Q: The target is a YugN-like family protein from unclassified Bacillus, with this sequence: MKFESYGFNQLTAELNRLDDVMNSHGLVRAEQWDYERVNYDRKFELQEGVFYLRVQGYSVEGDVGSHKAVIKLLVPLLGKHYYPHGLEYGEGEHFPASLIKQCEKTLAAVKAELDEFNGL
The binder is a nanobody, and this starting sequence is the first template: EVQLQASGGGLVQAGGSLRLSCAASGRLAEGGYMAWFRQAPGKEREFVTAINLLTGRTSYTDSVKGRFTISRDNAKNTVYLEMNSLKPEDTAVYYCATEDEWLWGPPDSEKGYVYWGQGTQVTVSS

Modelled complex:
């Protein structure tokens, strides 16, 4: 599922501040393979399965290897890990209501902290 | 679900040019790459080039730099590969591929590409 109403698709942040804010909310940056894109994942191991809240972004200024790279965020995603075939999500995928609420709280808090850094 | 249709292959003399197209249907990953890979007879499939669908950033394997140009038309969900100064070594089946939001990898690695086209044959005669 996508979290389109949380204002992430308009956000930019400097990479080192983005890393700090994301880590404080359990969103861990994936291993870096290119100089352009970032992934932040929070894993949820529930009785219903393994889920990831993912926040993606891309550099609009500088390289991701630089702490001063400016990252523009994409719409956050919630997906279910379907072993061994990888991650699946979609309009028909069922997510626990408590998980959705926890993700919404996490995203609202991240948005508020990033807005504060940006003087909003 | 994404479906890819590669086209534009054919027979061409060495030094000639071809333009390949890869048309996508369905929902493409925002910020994902679309790439061309090729497989010559008896060889492993290899990376050729990729373009980021959002940023337009490109990557090329060394053997095609300066000869091949990847471009995109976001309105048509299509990428193009313009191949110039073709060599017999460029003879291969050319496959287009694209990422989804959950398997971002290095642009030159097959592991990140979930959706693949059927391929189009390019034959360069000497």
């Amino acid at each position: 599922m996508k979290f389109e109403s949380y204002g992430f698709n308009q956000l930019t942040a400097e990479l080192n501040r983005l890393d700090d804010v994301m880590n404080s909310h359990g969103l861990v940056r994936a291993e870096q393979w290119d100089y352009e894109r970032v992934n932040y994942d929070r894993k949820f191991e529930l009785q219903e399965g393994v889920f990831y809240l993912r926040v993606q972004g891309y550099s609009v200024e500088g390289d991701v290897g630089s702490h001063k790279a400016v990252i523009k965020l994409l719409v956050p995603l919630l997906g279910k890990h379907y072993y061994p075939h990888g991650l699946e999500y979609g309009e028909g995928e069922h997510f626990p209501a408590s998980l959705i609420k926890q993700c919404e709280k996490t995203l609202a808090a991240v948005k508020a902290e990033l807005d504060e850094f940006n003087g909003l | 679900e994404v479906q890819l249709q590669a086209s534009g292959g054919g027979l061409v003399q060495a030094g000639g040019s071809l333009r390949l197209s890869c048309a996508a249907s369905g929902r493409l990953a925002e910020g994902g790459y679309m790439a061309w890979f090729r497989q010559a007879p008896g060889k492993e499939r290899e990376f050729v080039t990729a373009i980021n669908l959002l940023t337009g950033r490109t990557s090329y394997t060394d053997s095609v730099k300066g000869r091949f140009t990847i471009s995109r038309d976001n309105a048509k969900n299509t990428v193009y590969l313009e191949m110039n100064s073709l060599k017999p070594e460029d003879t291969a089946v050319y496959y287009c591929a694209t990422e989804d939001e959950w398997l971002w990898g290095p642009p030159d690695s097959e592991k990140g590409y979930v959706y693949w086209g059927q391929g189009t044959q390019v034959t360069v005669s000497s």
Everything said here about structure or binding is computed, not measured at the bench, and residues are numbered by simple count along each chain. Take the variant Y33→Q + E101→Y + W102→P. What do the old residues do?

A: Y33, in the binder's CDR1, hydrogen-bonds to target E36 and packs against target R37. The other two sit in CDR3. E101 makes backbone hydrogen bonds to target R54 and Q56, and its side chain meets L77 and Y89. W102 adds a backbone hydrogen bond to R54 and spreads over R54, L77, L78, G79, L87 and Y89. The variant is predicted to be very damaging, so the template stays. No reliable interface is modelled for it. One likely factor is that proline lacks the broad aromatic surface of W102, but three mutations arrive together and none can be singled out.

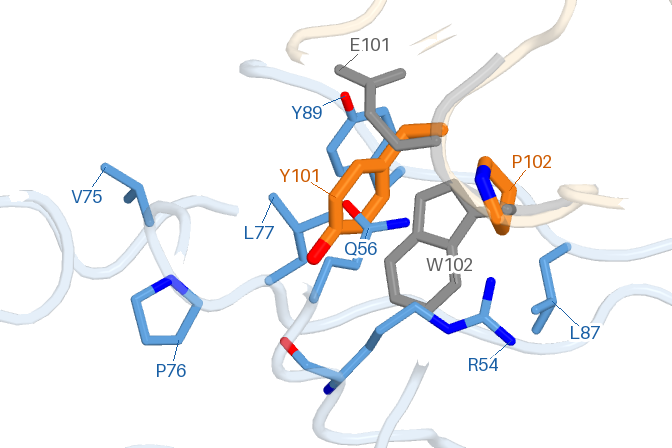
Close-up of W102→P and E101→Y laid onto the earlier design's pose, with old side chains gray, new ones orange and target residues, including R54, L77 and Y89, blue. Throughout, dashed lines are the polar contacts of just the one model drawn; only those that persist from model to model count as bonds in the text.

Q: Next is E30→Y + T55→S + E101→I on the same template. What is at stake?

A: E30 in CDR1 rests on target L74. T55 in CDR2 hydrogen-bonds to E36 and touches E36 and Y58. E101 has the backbone and side-chain contacts already described. This variant is predicted to be harmful, and the template is unchanged. Its binding pose is too uncertain to read. Isoleucine cannot hydrogen-bond through its side chain to target Y89 as glutamate does, which may contribute.

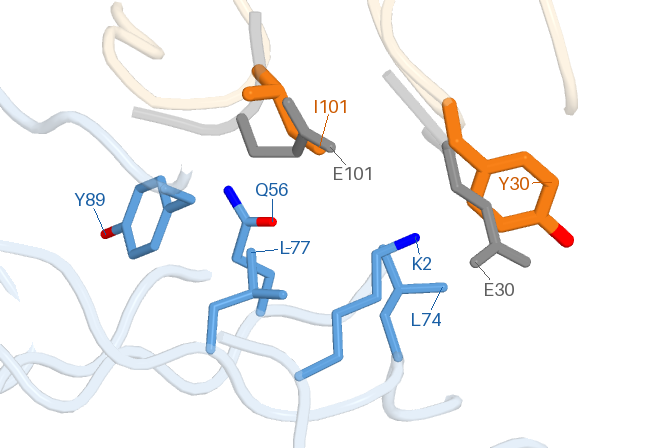
Close-up of E101→I and E30→Y beside target residues K2, Q56, L74, L77 and Y89.

Q: And L54→G + E99→K + G105→L?

A: L54 in CDR2 packs on target Y58. In CDR3, E99 forms a salt bridge with R37, and G105 offers that same R37 a backbone hydrogen bond. The variant is predicted to bind much more weakly, and the template stands. The model gives no dependable contacts, but lysine at 99 would put a positive charge where a negative one faced arginine, a probable source of repulsion.

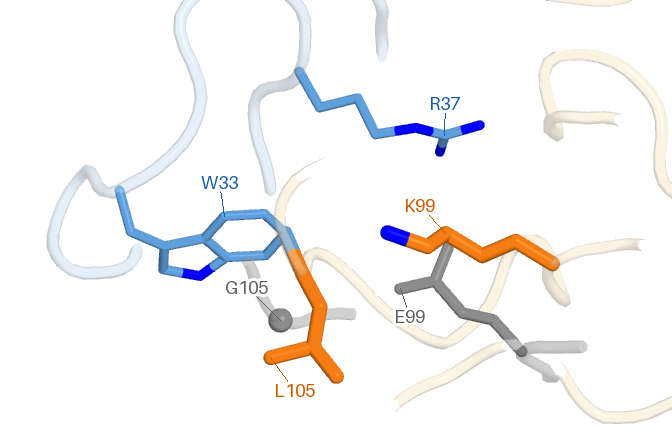
Close-up of G105→L and E99→K beside target residues W33 and R37.

Q: Consider W102→F + P106→G. How much does the template's tryptophan cover, and what does the proline do?

A: W102 covers the broad patch from R54 to Y89, while P106, also in CDR3, packs on target W33. The pair is predicted to be tolerated, with binding about level, so the template keeps W102 and P106. F102 retains the backbone hydrogen bond to R54 but packs only on L77 and Y89. G106 merely grazes W33, D34 and R37. Binder Y33 gains packing on E36, while N52 loses its hydrogen bond to E36 and G105 its backbone bond to R37. Phenylalanine is smaller but still aromatic and greasy, which may be why the change costs so little.

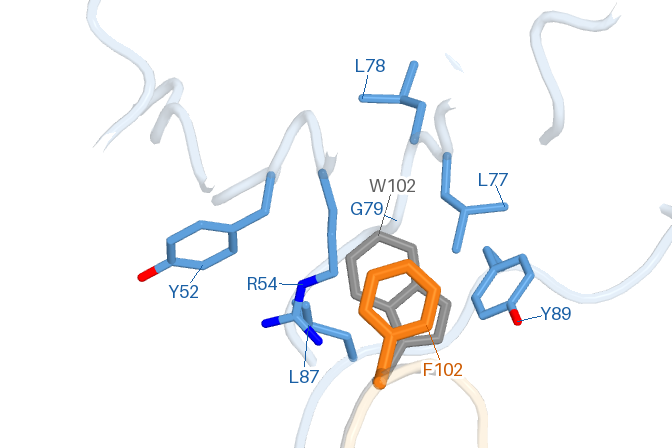
Close-up of W102→F beside target residues including R54, L77, L87 and Y89.

Q: What about R57→Y + W102→V?

A: R57 in CDR2 packs on target E36 and forms a salt bridge with it; W102 holds its usual patch. The variant is predicted to be damaging, and the template remains. With no trustworthy pose, the contacts cannot settle the cause. Tyrosine does not carry arginine's positive charge, and valine is far smaller than tryptophan, so either loss could matter.

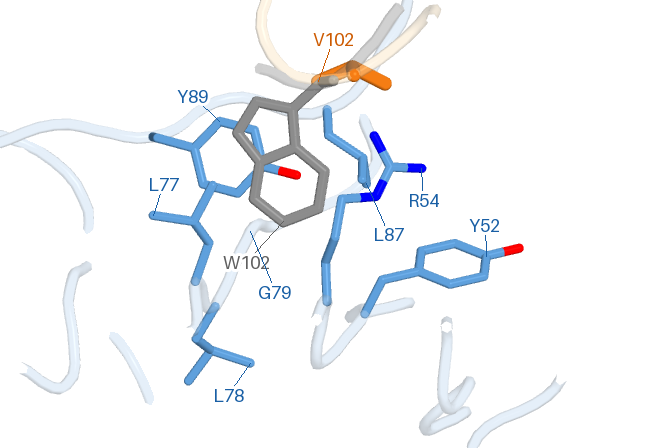
Close-up of W102→V beside target residues including R54, L77, L87 and Y89.

Q: Then Y33→W + R57→K + E101→W?

A: The old residues are the E36 and R37 partner in CDR1, the E36 salt-bridge partner in CDR2, and the CDR3 glutamate on R54, Q56, L77 and Y89. Together the mutations are predicted to be severely harmful; the template does not move. Lysine keeps the positive charge at 57, so charge loss is no explanation there. No clear interface is modelled, and the cause stays open.

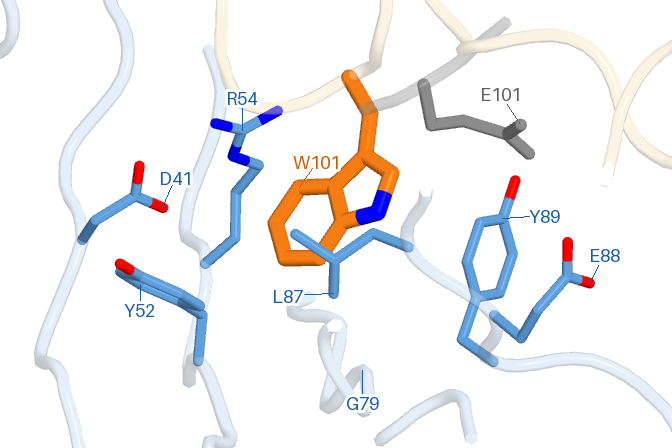
Close-up of E101→W beside target residues including R54, L87, E88 and Y89.

Q: Try E30→Y + Y33→E + W102→Y.

A: E30 lies on target L74, Y33 bonds to E36 and packs on R37, and W102 covers its wide patch. This variant is predicted to bind far more weakly, leaving the template as it is. The modelled pose is unreliable. Glutamate at 33 would bring a negative charge towards the target's own E36, a plausible penalty, though the other two mutations may share the blame.

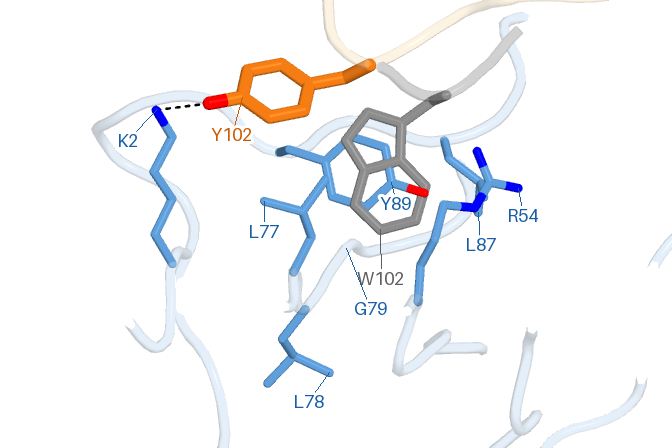
Close-up of W102→Y beside target residues including K2, R54, L77 and Y89.

Q: Now G105→R + P106→G, both in CDR3.

A: G105 gives a backbone hydrogen bond to target R37, and P106 packs on W33. The pair is predicted to be strongly advantageous, so R105 and G106 enter the template. R105 now packs on W33, while G106 only skims W33, D34 and R37. Two contacts disappear elsewhere: N52's hydrogen bond to E36 and W104's packing on L74. Arginine's long side chain may help by covering the W33 ring, but the contact list alone does not account for so large a gain.

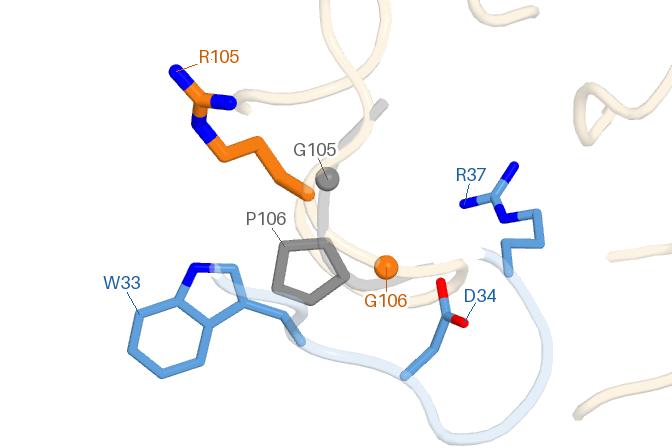
Close-up of G105→R and P106→G beside target residues W33, D34 and R37.

Q: On this new template, what of Y33→N + G106→A?

A: Y33 still bonds to E36 and packs on R37, and G106 has only its light touches. The variant is predicted to be very harmful, so Y33 and G106 stay. N33 just brushes R37. R105 gains a backbone hydrogen bond to R37, but E101 loses its backbone bond to R54 and its contacts with Y89. Asparagine is smaller and has no aromatic ring, which probably weakens the CDR1 contact.

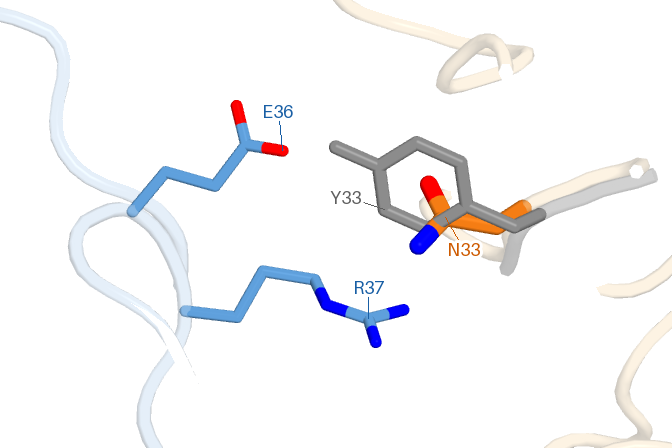
Close-up of Y33→N beside target residues E36 and R37.

Q: And Y33→K + E99→K + G106→A?

A: Y33 and E99 both engage target R37, through packing and a salt bridge respectively, and Y33 also bonds to E36. G106 lies lightly nearby. The prediction is heavily damaging, and the template holds. No firm pose emerges, but two added lysines near R37 would likely repel it.

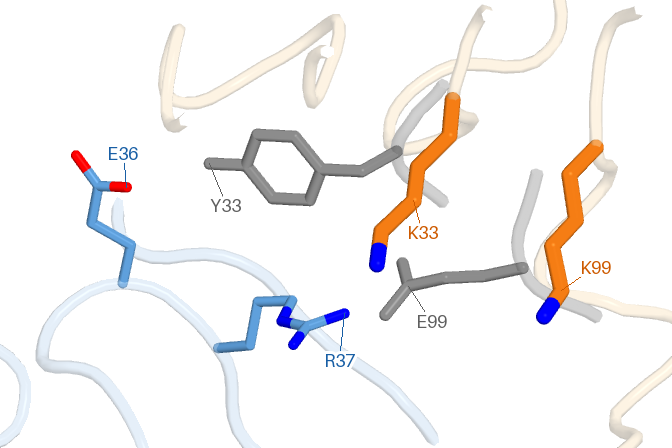
Close-up of Y33→K and E99→K beside target residues E36 and R37.

Q: Next, E101→L + W104→Y.

A: E101 has its backbone bonds to R54 and Q56 and its side chain on L77 and Y89. W104, also in CDR3, packs on target R37, N39 and Q56. The variant is predicted to bind much more weakly, so both old residues remain. L101 keeps only the backbone bond to R54. Y104 shifts to W33, D34 and R37, with a hydrogen bond to D34. W102 picks up Y52 but loses its backbone bond to R54 and its packing on L78 and G79. The new polar contact apparently does not repay those losses.

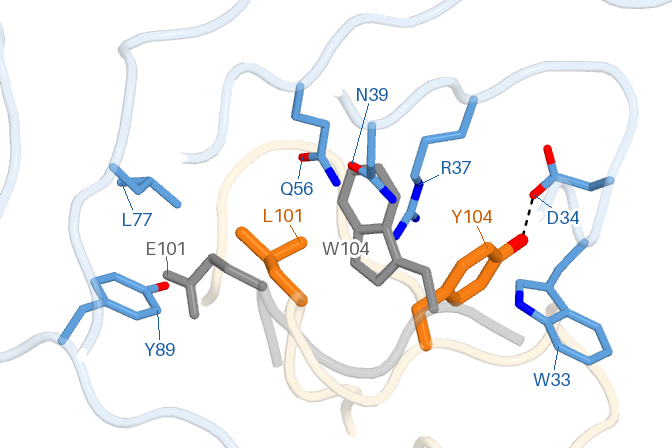
Close-up of E101→L and W104→Y beside target residues including D34, R37, Q56 and Y89.

Q: What about A29→P + W102→G + S109→R?

A: A29 in CDR1 and S109 in CDR3 have no steady target contact; W102 has its broad patch. The result is predicted to be very damaging, and the template is kept. P29 and R109 still touch nothing steadily, and G102 retains only the backbone bond to R54. E101 gains a salt bridge with target K2 but loses its backbone bond to R54 and its contacts with Y89. Removing the whole tryptophan side chain is the likeliest problem.

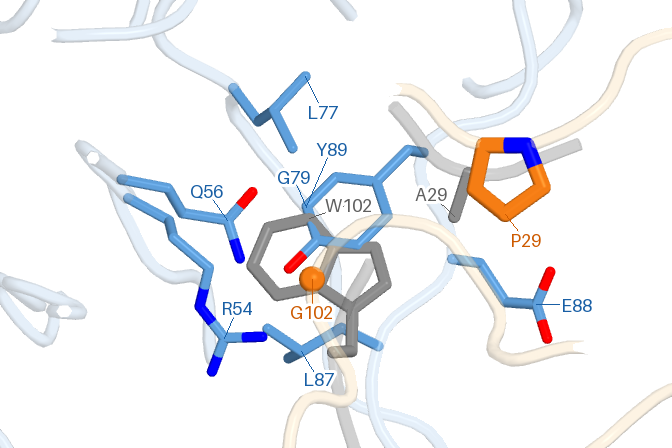
Close-up of W102→G and A29→P beside target residues including R54, L77, L87 and Y89.

Q: Then D100→S + E101→P + L103→V?

A: All three are in CDR3. D100 makes no steady contact, E101 has its backbone bonds and its side chain on L77 and Y89, and L103 barely reaches target H85. This variant is predicted to be helpful, so S100, P101 and V103 join the template. P101 preserves the backbone bonds to R54 and Q56 and packs on L77, but gives up Y89. V103 lightly meets R54. The backbone bonds seem to matter more here than the acidic side chain, though the contacts do not explain the improvement.

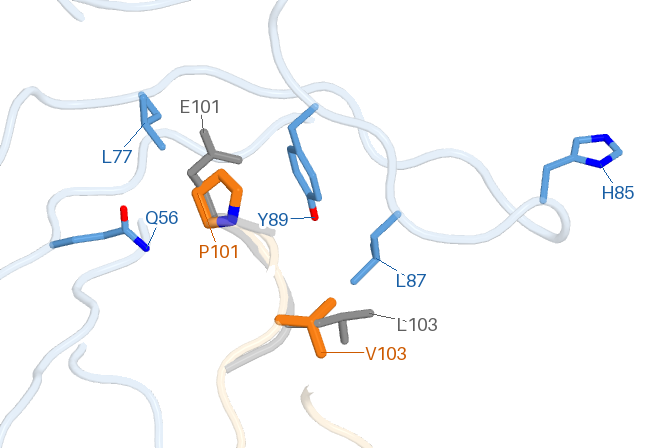
Close-up of E101→P and L103→V beside target residues including Q56, L77, H85 and Y89.

Q: With that template, consider W102→D + G106→A.

A: W102 now packs on R54, L77, L78, G79 and Y89 and keeps its backbone bond to R54; G106 grazes D34 and R37. The pair is predicted to be severely damaging, and neither mutation is kept. D102 forms a salt bridge with target R54, and its side chain bonds to the backbone of L87. A106 only brushes W33. R105 gains a backbone bond to R37, while P101 loses L77 and W104 loses N39. A small charged side chain probably cannot replace tryptophan's greasy coverage.

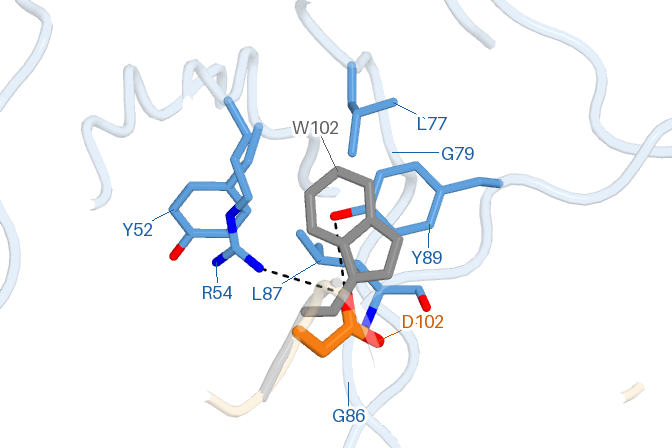
Close-up of W102→D beside target residues including R54, L77, L87 and Y89.

Q: And Y33→S + L54→R?

A: Y33 bonds to E36 and packs on E36 and R37, while the binder's L54 packs on Y58. The variant is predicted to be very harmful, so the template is unchanged. S33 barely meets R37, yet the binder's new R54 still packs on Y58. W102 gains E88 and W104 loses N39. The small serine, without an aromatic ring, is a likely weak point.

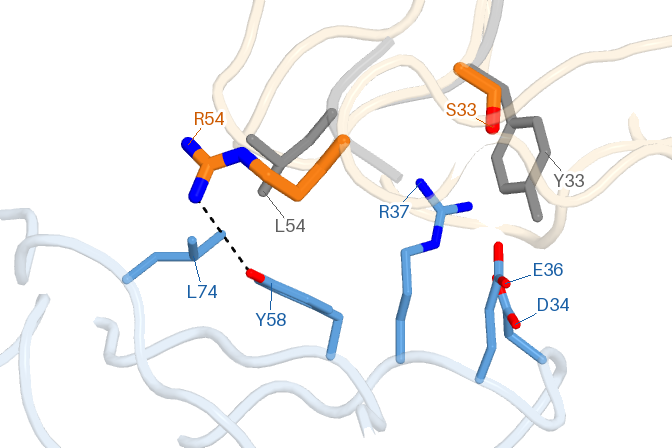
Close-up of Y33→S and L54→R beside target residues including E36, R37 and Y58.

Q: Now L54→Y + W104→H + R105→A.

A: L54 packs on Y58, W104 on R37, N39 and Q56, and R105 has no steady contact in this template's model. Together the mutations are predicted to bind far more weakly, and the template stays. Y54 covers Y58 and L74, though E30 loses L74. H104 makes only faint contacts, including R37, N39 and Q56, and A105 just touches W33. Histidine's smaller ring may cover this surface less well.

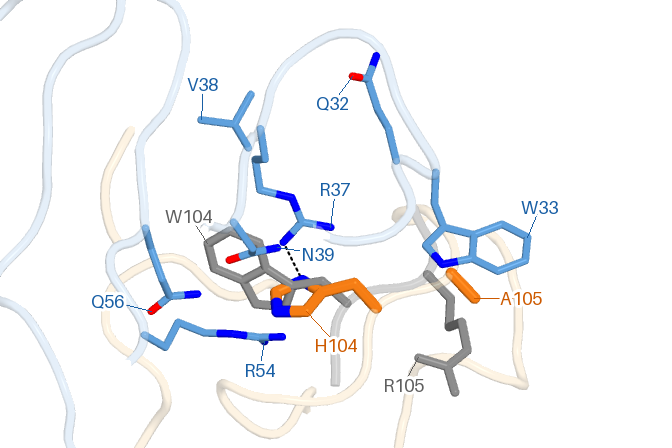
Close-up of W104→H and R105→A beside target residues including W33, R37, N39 and Q56.

Q: What does R27→D + P101→Y do?

A: R27 in CDR1 sits near target K2, positive beside positive. P101 makes backbone bonds to R54 and Q56 and packs on L77. The pair is predicted to be advantageous, and both mutations are carried forward. D27 forms a salt bridge with K2, though it also lies near the negative E91. Y101 keeps both backbone bonds and L77, and adds packing and a hydrogen bond to K2. Replacing a charge clash with an attraction probably helps, but the two mutations are not separated.

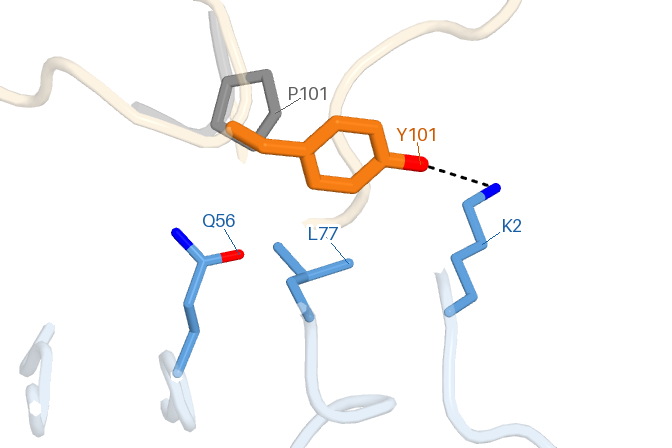
Close-up of P101→Y beside target residues K2, Q56 and L77.

Q: Which design stands at the end?

A: This latest variant is the overall best, predicted to bind far more tightly than the starting design: EVQLQASGGGLVQAGGSLRLSCAASGDLAEGGYMAWFRQAPGKEREFVTAINLLTGRTSYTDSVKGRFTISRDNAKNTVYLEMNSLKPEDTAVYYCATESYWVWRGPDSEKGYVYWGQGTQVTVSS
It carries R27→D, D100→S, E101→Y, L103→V, G105→R and P106→G.

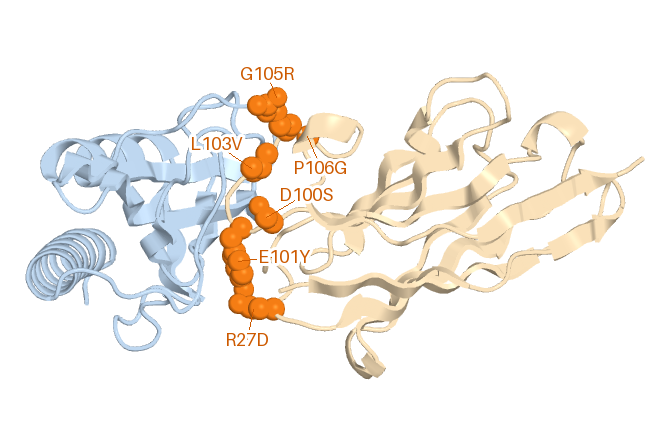
The whole final complex, with the target pale blue, the binder pale orange and the side chains that differ from the start shown as orange spheres.

Q: So what does this target want from a binder?

A: The predictions favor a large, greasy aromatic at 102, over target L77, L78, G79 and Y89. Tryptophan is the safest choice; phenylalanine holds level in its one variant, while small or acidic replacements appear only in weaker ones. They also favor tyrosine at 33, facing E36 and R37, and tryptophan at 104, on R37, N39 and Q56. Every replacement tried at either position sits in a weaker variant, always with other mutations.

Charge should complement the target: negative at 99 for R37, positive at 57 for E36, and negative at 27 for K2. Lysine at 99 is best avoided, and even lysine at 57 lacks support. Position 101 depends on its company: tyrosine appears in both a much weaker variant and the best one, so its backbone bonds to R54 and Q56 deserve as much attention as its side chain. Arginine at 105 with glycine at 106 is favored as a pair, while leucine at 54 remains the default, since its replacements were never tested alone.